User: The target is a phage terminase small subunit of the P27 family, from Gammaproteobacteria.

Target sequence: MSNEGQVAWGRLTVLLDRMGVLTEADGFALERLCDCYAEILALRDLVETQGRTYETTSTQGELVLKANPAVAMLADVDRRFKSYLIEFGLTPAARSKVQVKDDEPKEDQFAEFFG

Starting binder: SEFEDAKEAAELLVEILKKNGIDVSGLEKAVKSEDEEELFDGVIEAGEELADDPNFDEILDEIAEKVKEDKELKSRKAYIVILAFIIVAELRNQ

Backbone model:
Amino acid sequence: MSNEGQVAWGRLTVLLDRMGVLTEADGFALERLCDCYAEILALRDLVETQGRTYETTSTQGELVLKANPAVAMLADVDRRFKSYLIEFGLTPAARSKVQVKDDEPKEDQFAEFFG
Amino acid sequence: SEFEDAKEAAELLVEILKKNGIDVSGLEKAVKSEDEEELFDGVIEAGEELADDPNFDEILDEIAEKVKEDKELKSRKAYIVILAFIIVAELRNQ
């Protein structure tokens, strides 16, 4: 990791802690999201450097354009990042305990047997 | 609802970023869409816009202070909106 990358990571964690949002329970989500977005950035750089297509030569000697596999990988990781954001927003552990009480019948069982 | 909490978090981002001259038209539209996936698309875009801004550090500090003060950021979804924004902005800015 570059010095700039280490500074950015340090700033991220300090900032999240300062805002009161960094907890031990969120470590897995944070790690997954950061890894995913870092991969998006890496794939964007790769596509920018290599182009969305590349030329190769067929067995017949003709130039052929082929898709850069990183383009499909980028689309997949982009979808995964959004899916993680939505999923982690629904994590039951973050909602705390359910306060629903057991069934409490209100009927009066001593209505009477005089009768 | 949690989705309404997420929208409030996004609106806080819009308010601060817009005050600082950041183009948040995408996020503004996303907040009104009632679609969670579109909401996160807008949040990611806003984070990237901030990451490219020359006043990144100053604006981010303002956001951090407002988030710390905001009593409405109590739900998991609101937290994830802010987290997504910060992750995108910080990692892209590096």

All structures and binding effects discussed here are model predictions, not experimental findings.

What does Y79→R/E90→L do to the binder?

Expert: The pair is computed to be favorable and gives the working design. On binder helix 5, R79 keeps tyrosine's contacts with target V21 and turns a hydrogen bond to target D26 into a salt bridge. Binder L90 gives up a salt bridge to target R11 but still lies against R11 and L12, where a nonpolar side chain may fit better. Either change could be responsible.

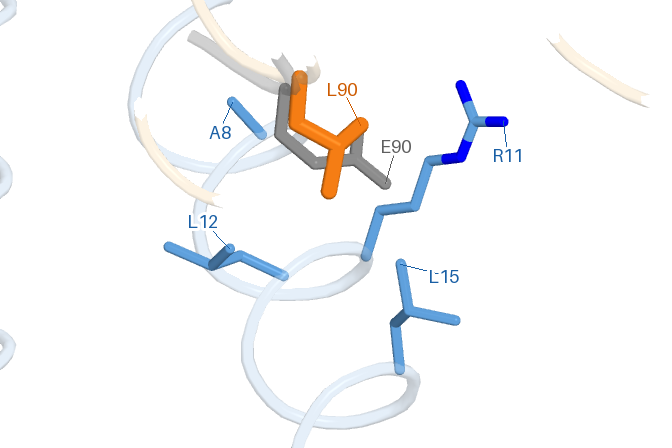
E90→L near target R11 and L12, with the old side chain gray, the new one orange and target residues blue. Each close-up shows one of several predicted models, with close polar atoms joined by dashes; the discussion ignores those that don't recur across predictions.

User: What about L60→A/R79→I?

Expert: The modelled interaction gets much weaker, so neither is kept. On binder helix 4, the small A60 hardly reaches target L15. Binder I79 still touches target V21, but its side chain cannot hydrogen-bond to that backbone or pair with target D26.

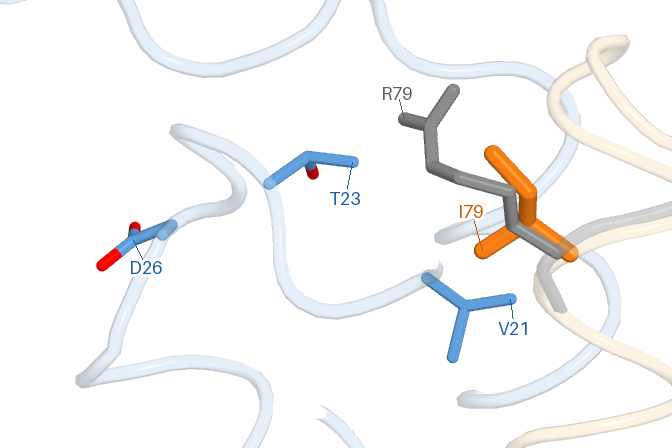
R79→I with target V21, T23 and D26.

User: How does E2→N/I80→T fare?

Expert: It is predicted to be advantageous, and both changes carry forward. Binder position 2 has no stable target contact either way, and T80 meets target L85, F88 and G89 as isoleucine does. Binder R76 and L83 gain packing on target F88, perhaps because threonine leaves more room, although salt bridges from binder E37 and R79 disappear.

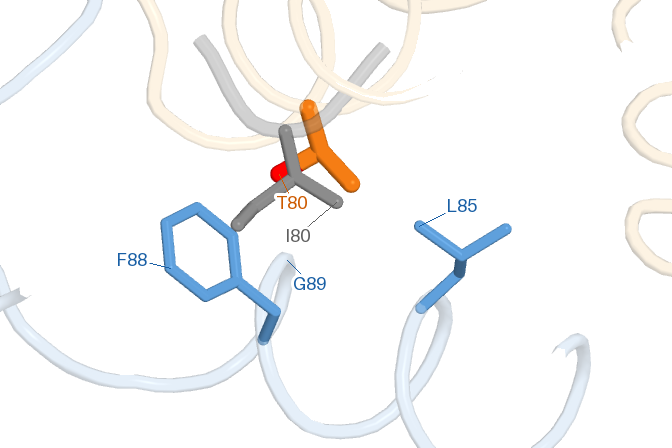
I80→T with target L85, F88 and G89.

User: And R76→P/L83→M?

Expert: This candidate scores below the working design and is dropped. Binder R76 forms a salt bridge with target D26 and hydrogen bonds to the backbone of target F88 and T91; proline supplies none of these. Binder M83 retains target L16 and L30 but loses F88.

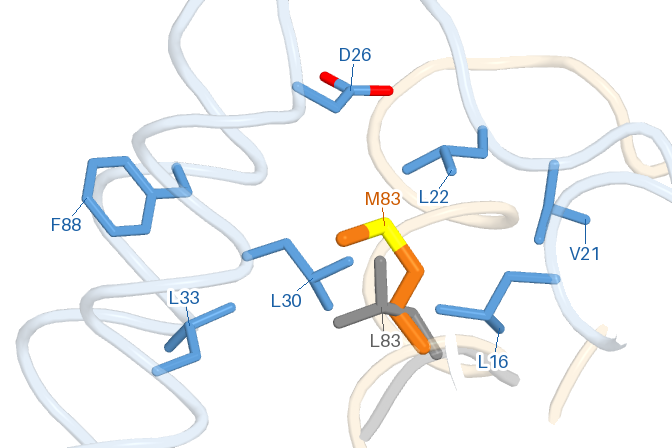
L83→M among target L16, L30 and F88.

User: What happens with L91→F?

Expert: The calculation favors it, and it joins the working design. Near the end of binder helix 5, leucine touches target C34 and Y37. Phenylalanine holds those and also reaches target M1, G5, A8 and W9, so the larger ring appears to fill a nonpolar pocket more completely.

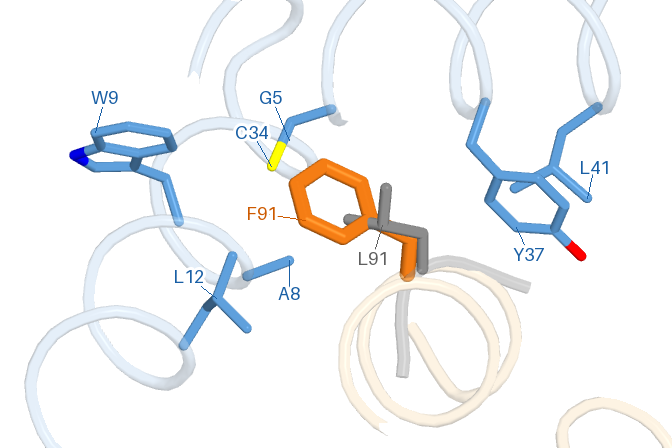
L91→F with target G5, A8, W9, C34 and Y37.

User: Where does F91→E/N93→S land?

Expert: It is computed to be unfavorable, so the working design stands. Binder E91 hydrogen-bonds to the backbone of target A38, but loses target M1, G5, A8 and W9 and puts a charge in nonpolar surroundings. That probably matters more than binder S93 losing a faint contact with target R11.

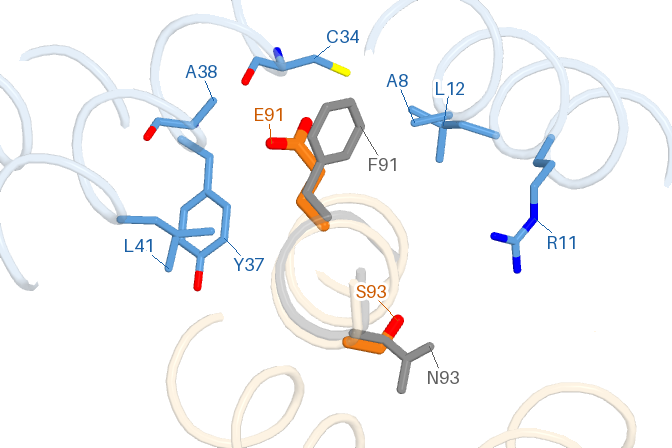
F91→E/N93→S near target R11, C34, Y37 and A38.

User: What about R76→E alone?

Expert: The change is predicted to be damaging and is not kept. Binder E76 touches only target G89, losing the salt bridge to target D26 and the hydrogen bond to the F88 backbone. A site offering an acid and a backbone carbonyl plausibly needs a positive hydrogen-bond donor.

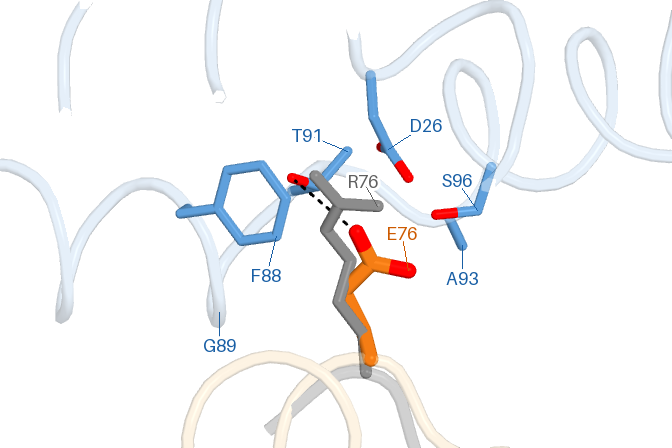
R76→E with target D26, F88, G89 and T91.

User: How does E48→L/A64→S compare?

Expert: It scores far below the working design and is discarded. On binder helix 3, E48 hydrogen-bonds to target Y37 and pairs with target R44, whereas leucine only grazes them. Binder S64 stays against target M19 and adds a hydrogen bond to R18. The lost glutamate is a likely cause, though serine may contribute.

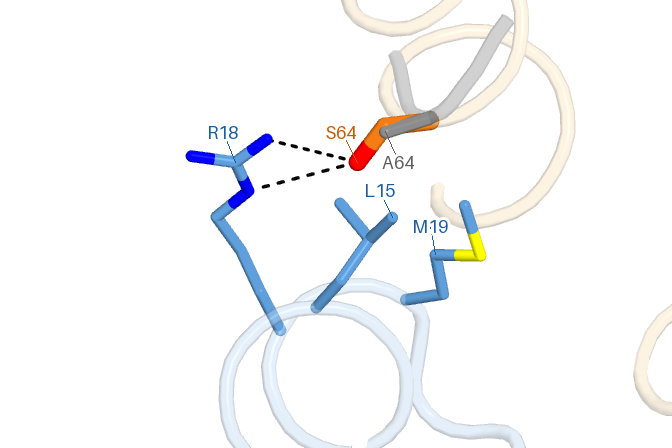
A64→S with target L15, R18 and M19.

User: What does E36→V/R79→Y do?

Expert: The modelled interaction gets stronger, and both changes enter the working design. On binder helix 3, V36 keeps target I86 and adds F113 and F114, a hydrophobic patch that should suit valine better than glutamate. Binder position 79 returns to tyrosine, touching target F88 as well as V21. The gain cannot be assigned to just one of them.

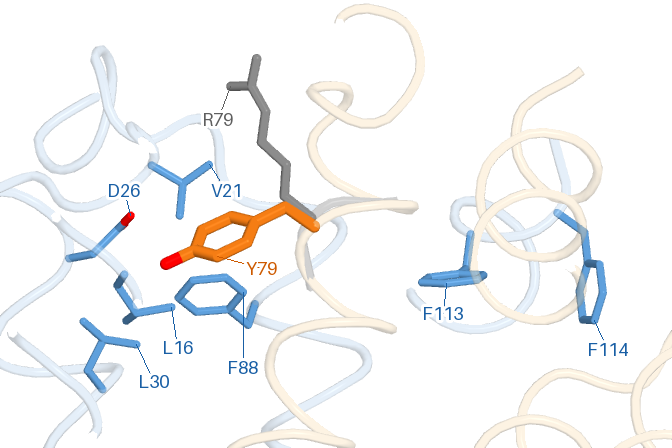
R79→Y with target V21, D26 and F88.

User: And L83→F/L90→I?

Expert: The calculation disfavors this pair, so it is left out. Binder F83 adds target V21 and L22, and binder I90 adds target A8. However, binder Y79 loses target F88, and binder F91 loses target G5 and W9. The new shapes may push their neighbors out of place.

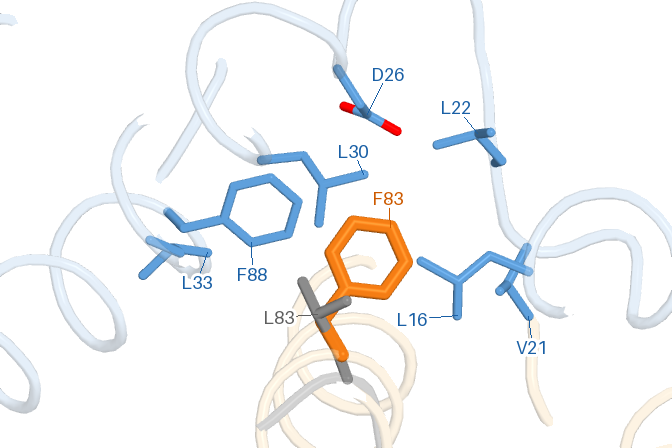
L83→F among target L16, V21, L22, L30 and F88.

User: What comes of R76→P/V88→F?

Expert: It is predicted to be severely damaging, and the working design stays. Binder P76 lies against target L90 and F113, without arginine's salt bridge or hydrogen bonds. Binder F88 meets target Y37 and F81 just as valine does, while binder V36 and F40 both lose target I86. The added bulk may pry helix 3 away.

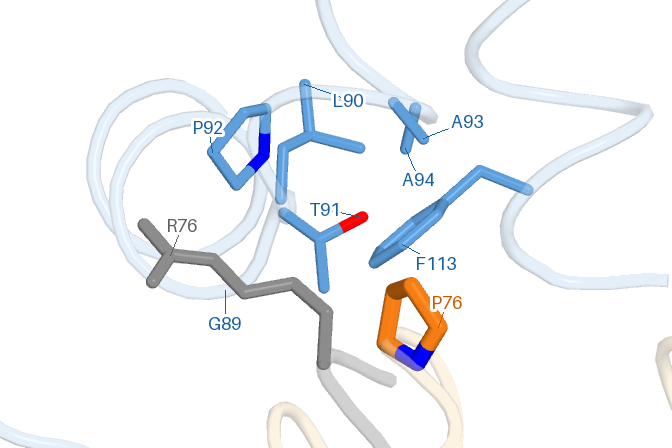
R76→P near target G89, L90 and F113.

User: How about D61→Y?

Expert: It is predicted to be tolerated, scoring about level, and the working design keeps aspartate. On binder helix 4, tyrosine replaces a salt bridge to target R18 with a hydrogen bond and packing against that arginine, apparently an even trade.

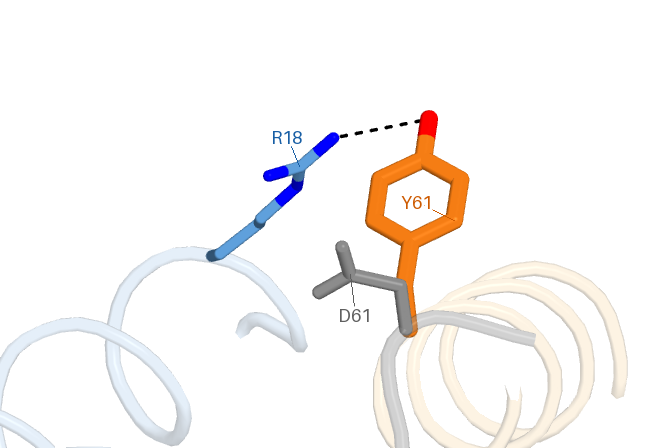
D61→Y beside target R18.

User: What does I87→H/F91→L give?

Expert: The pair is computed to be strongly unfavorable and is dropped. No reliable bound arrangement emerges, so the new contacts are unknown. Binder I87 normally sits among target L12, L33, C34 and Y37, where polar histidine would likely fit poorly, and binder position 91 also gives up its ring.

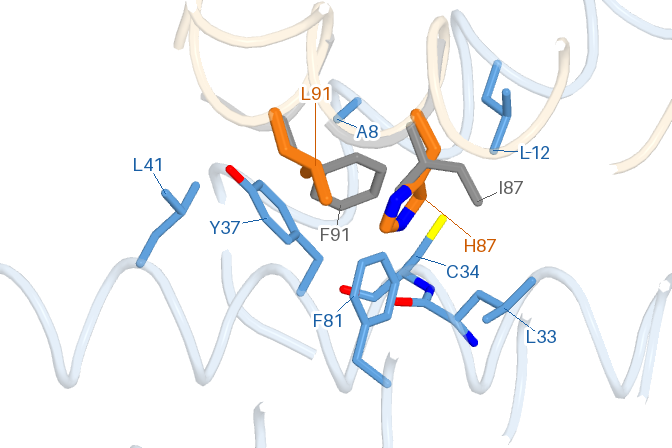
I87→H/F91→L with target L12, L33, C34 and Y37.

User: And N2→E/T80→I?

Expert: This reversal scores below the working design, so binder N2 and T80 remain. Binder E2 only brushes target L90, and I80 has the same target partners as threonine: L85, F88 and G89. The result agrees with the earlier swap, but the contacts do not explain it.

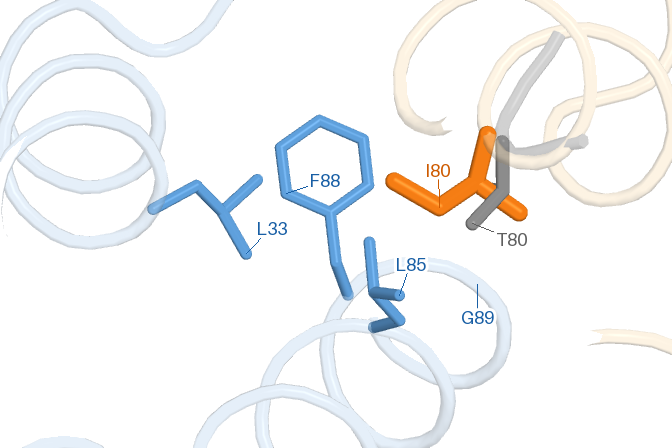
T80→I with target L85, F88 and G89.

User: How does F56→R/I87→M fare?

Expert: The modelled interaction gets weaker, and neither change is adopted. Binder position 56 loses a marginal contact with target R11. Binder M87 trades target Y37 for F81, while binder V88 loses that same F81. Flexible methionine may fit the groove less neatly than branched isoleucine.

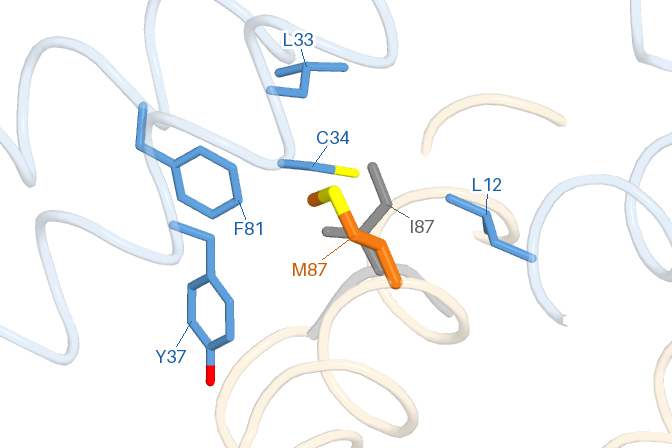
I87→M among target L12, L33, C34, Y37 and F81.

User: What about I44→E/E65→L?

Expert: It is disfavored by the calculation and set aside. Binder E44 gains a salt bridge to target R44, but gives up packing on target F81 and sits near the like-charged target D78. Binder L65 loses a salt bridge to target R18, and binder E48 loses its hydrogen bond to target Y37. Together these losses seem to outweigh the new ion pair.

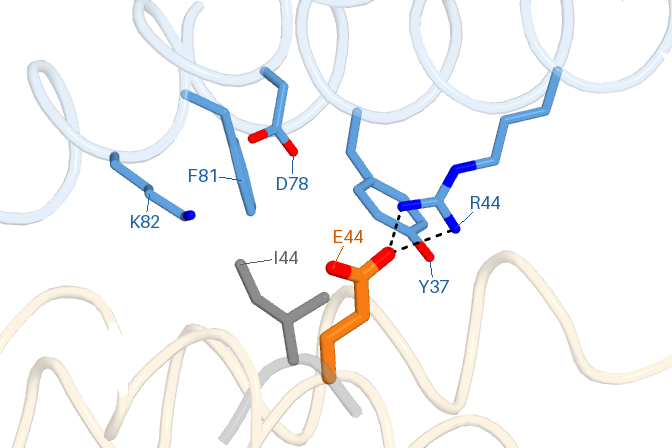
I44→E with target R44, D78 and F81.

User: Which design is best overall, and what does this target want?

Expert: The best carries E2→N/E36→V/I80→T/E90→L/L91→F, with Y79 restored. It scores far above the starting binder in the predictions, and its interface is modelled with confidence.

Its sequence is: SNFEDAKEAAELLVEILKKNGIDVSGLEKAVKSEDVEELFDGVIEAGEELADDPNFDEILDEIAEKVKEDKELKSRKAYTVILAFIIVALFRNQ

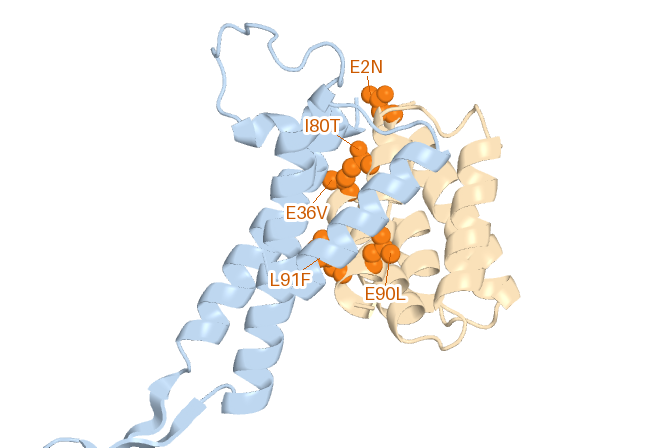
The final complex, with the target pale blue, the binder pale orange and side chains that differ from the start as orange spheres.

The predictions favor a closely fitted hydrophobic face on binder helix 5: L83 against target L16, L30 and F88; I87 against target L12, L33, C34 and Y37; and an aromatic ring at 91 reaching target A8 and W9. Nonpolar binder V36, I44, L60 and L90 extend that surface, and binder T80 is favored together with N2, though each is assessed only in a pair.

Around this core, the predictions favor arginine at binder position 76, facing target D26 and the nearby backbone, and probably glutamate at 48, facing target Y37 and R44. Binder position 61 accepts aspartate or tyrosine, while 79 appears in favorable candidates as tyrosine or arginine.

The calculation argues against an acid at binder position 76. Judging from paired changes, it also disfavors proline there, polar or charged side chains at 44, 87 and 91, methionine at 83 or 87, extra bulk at 83 or 88, and alanine at 60 combined with isoleucine at 79.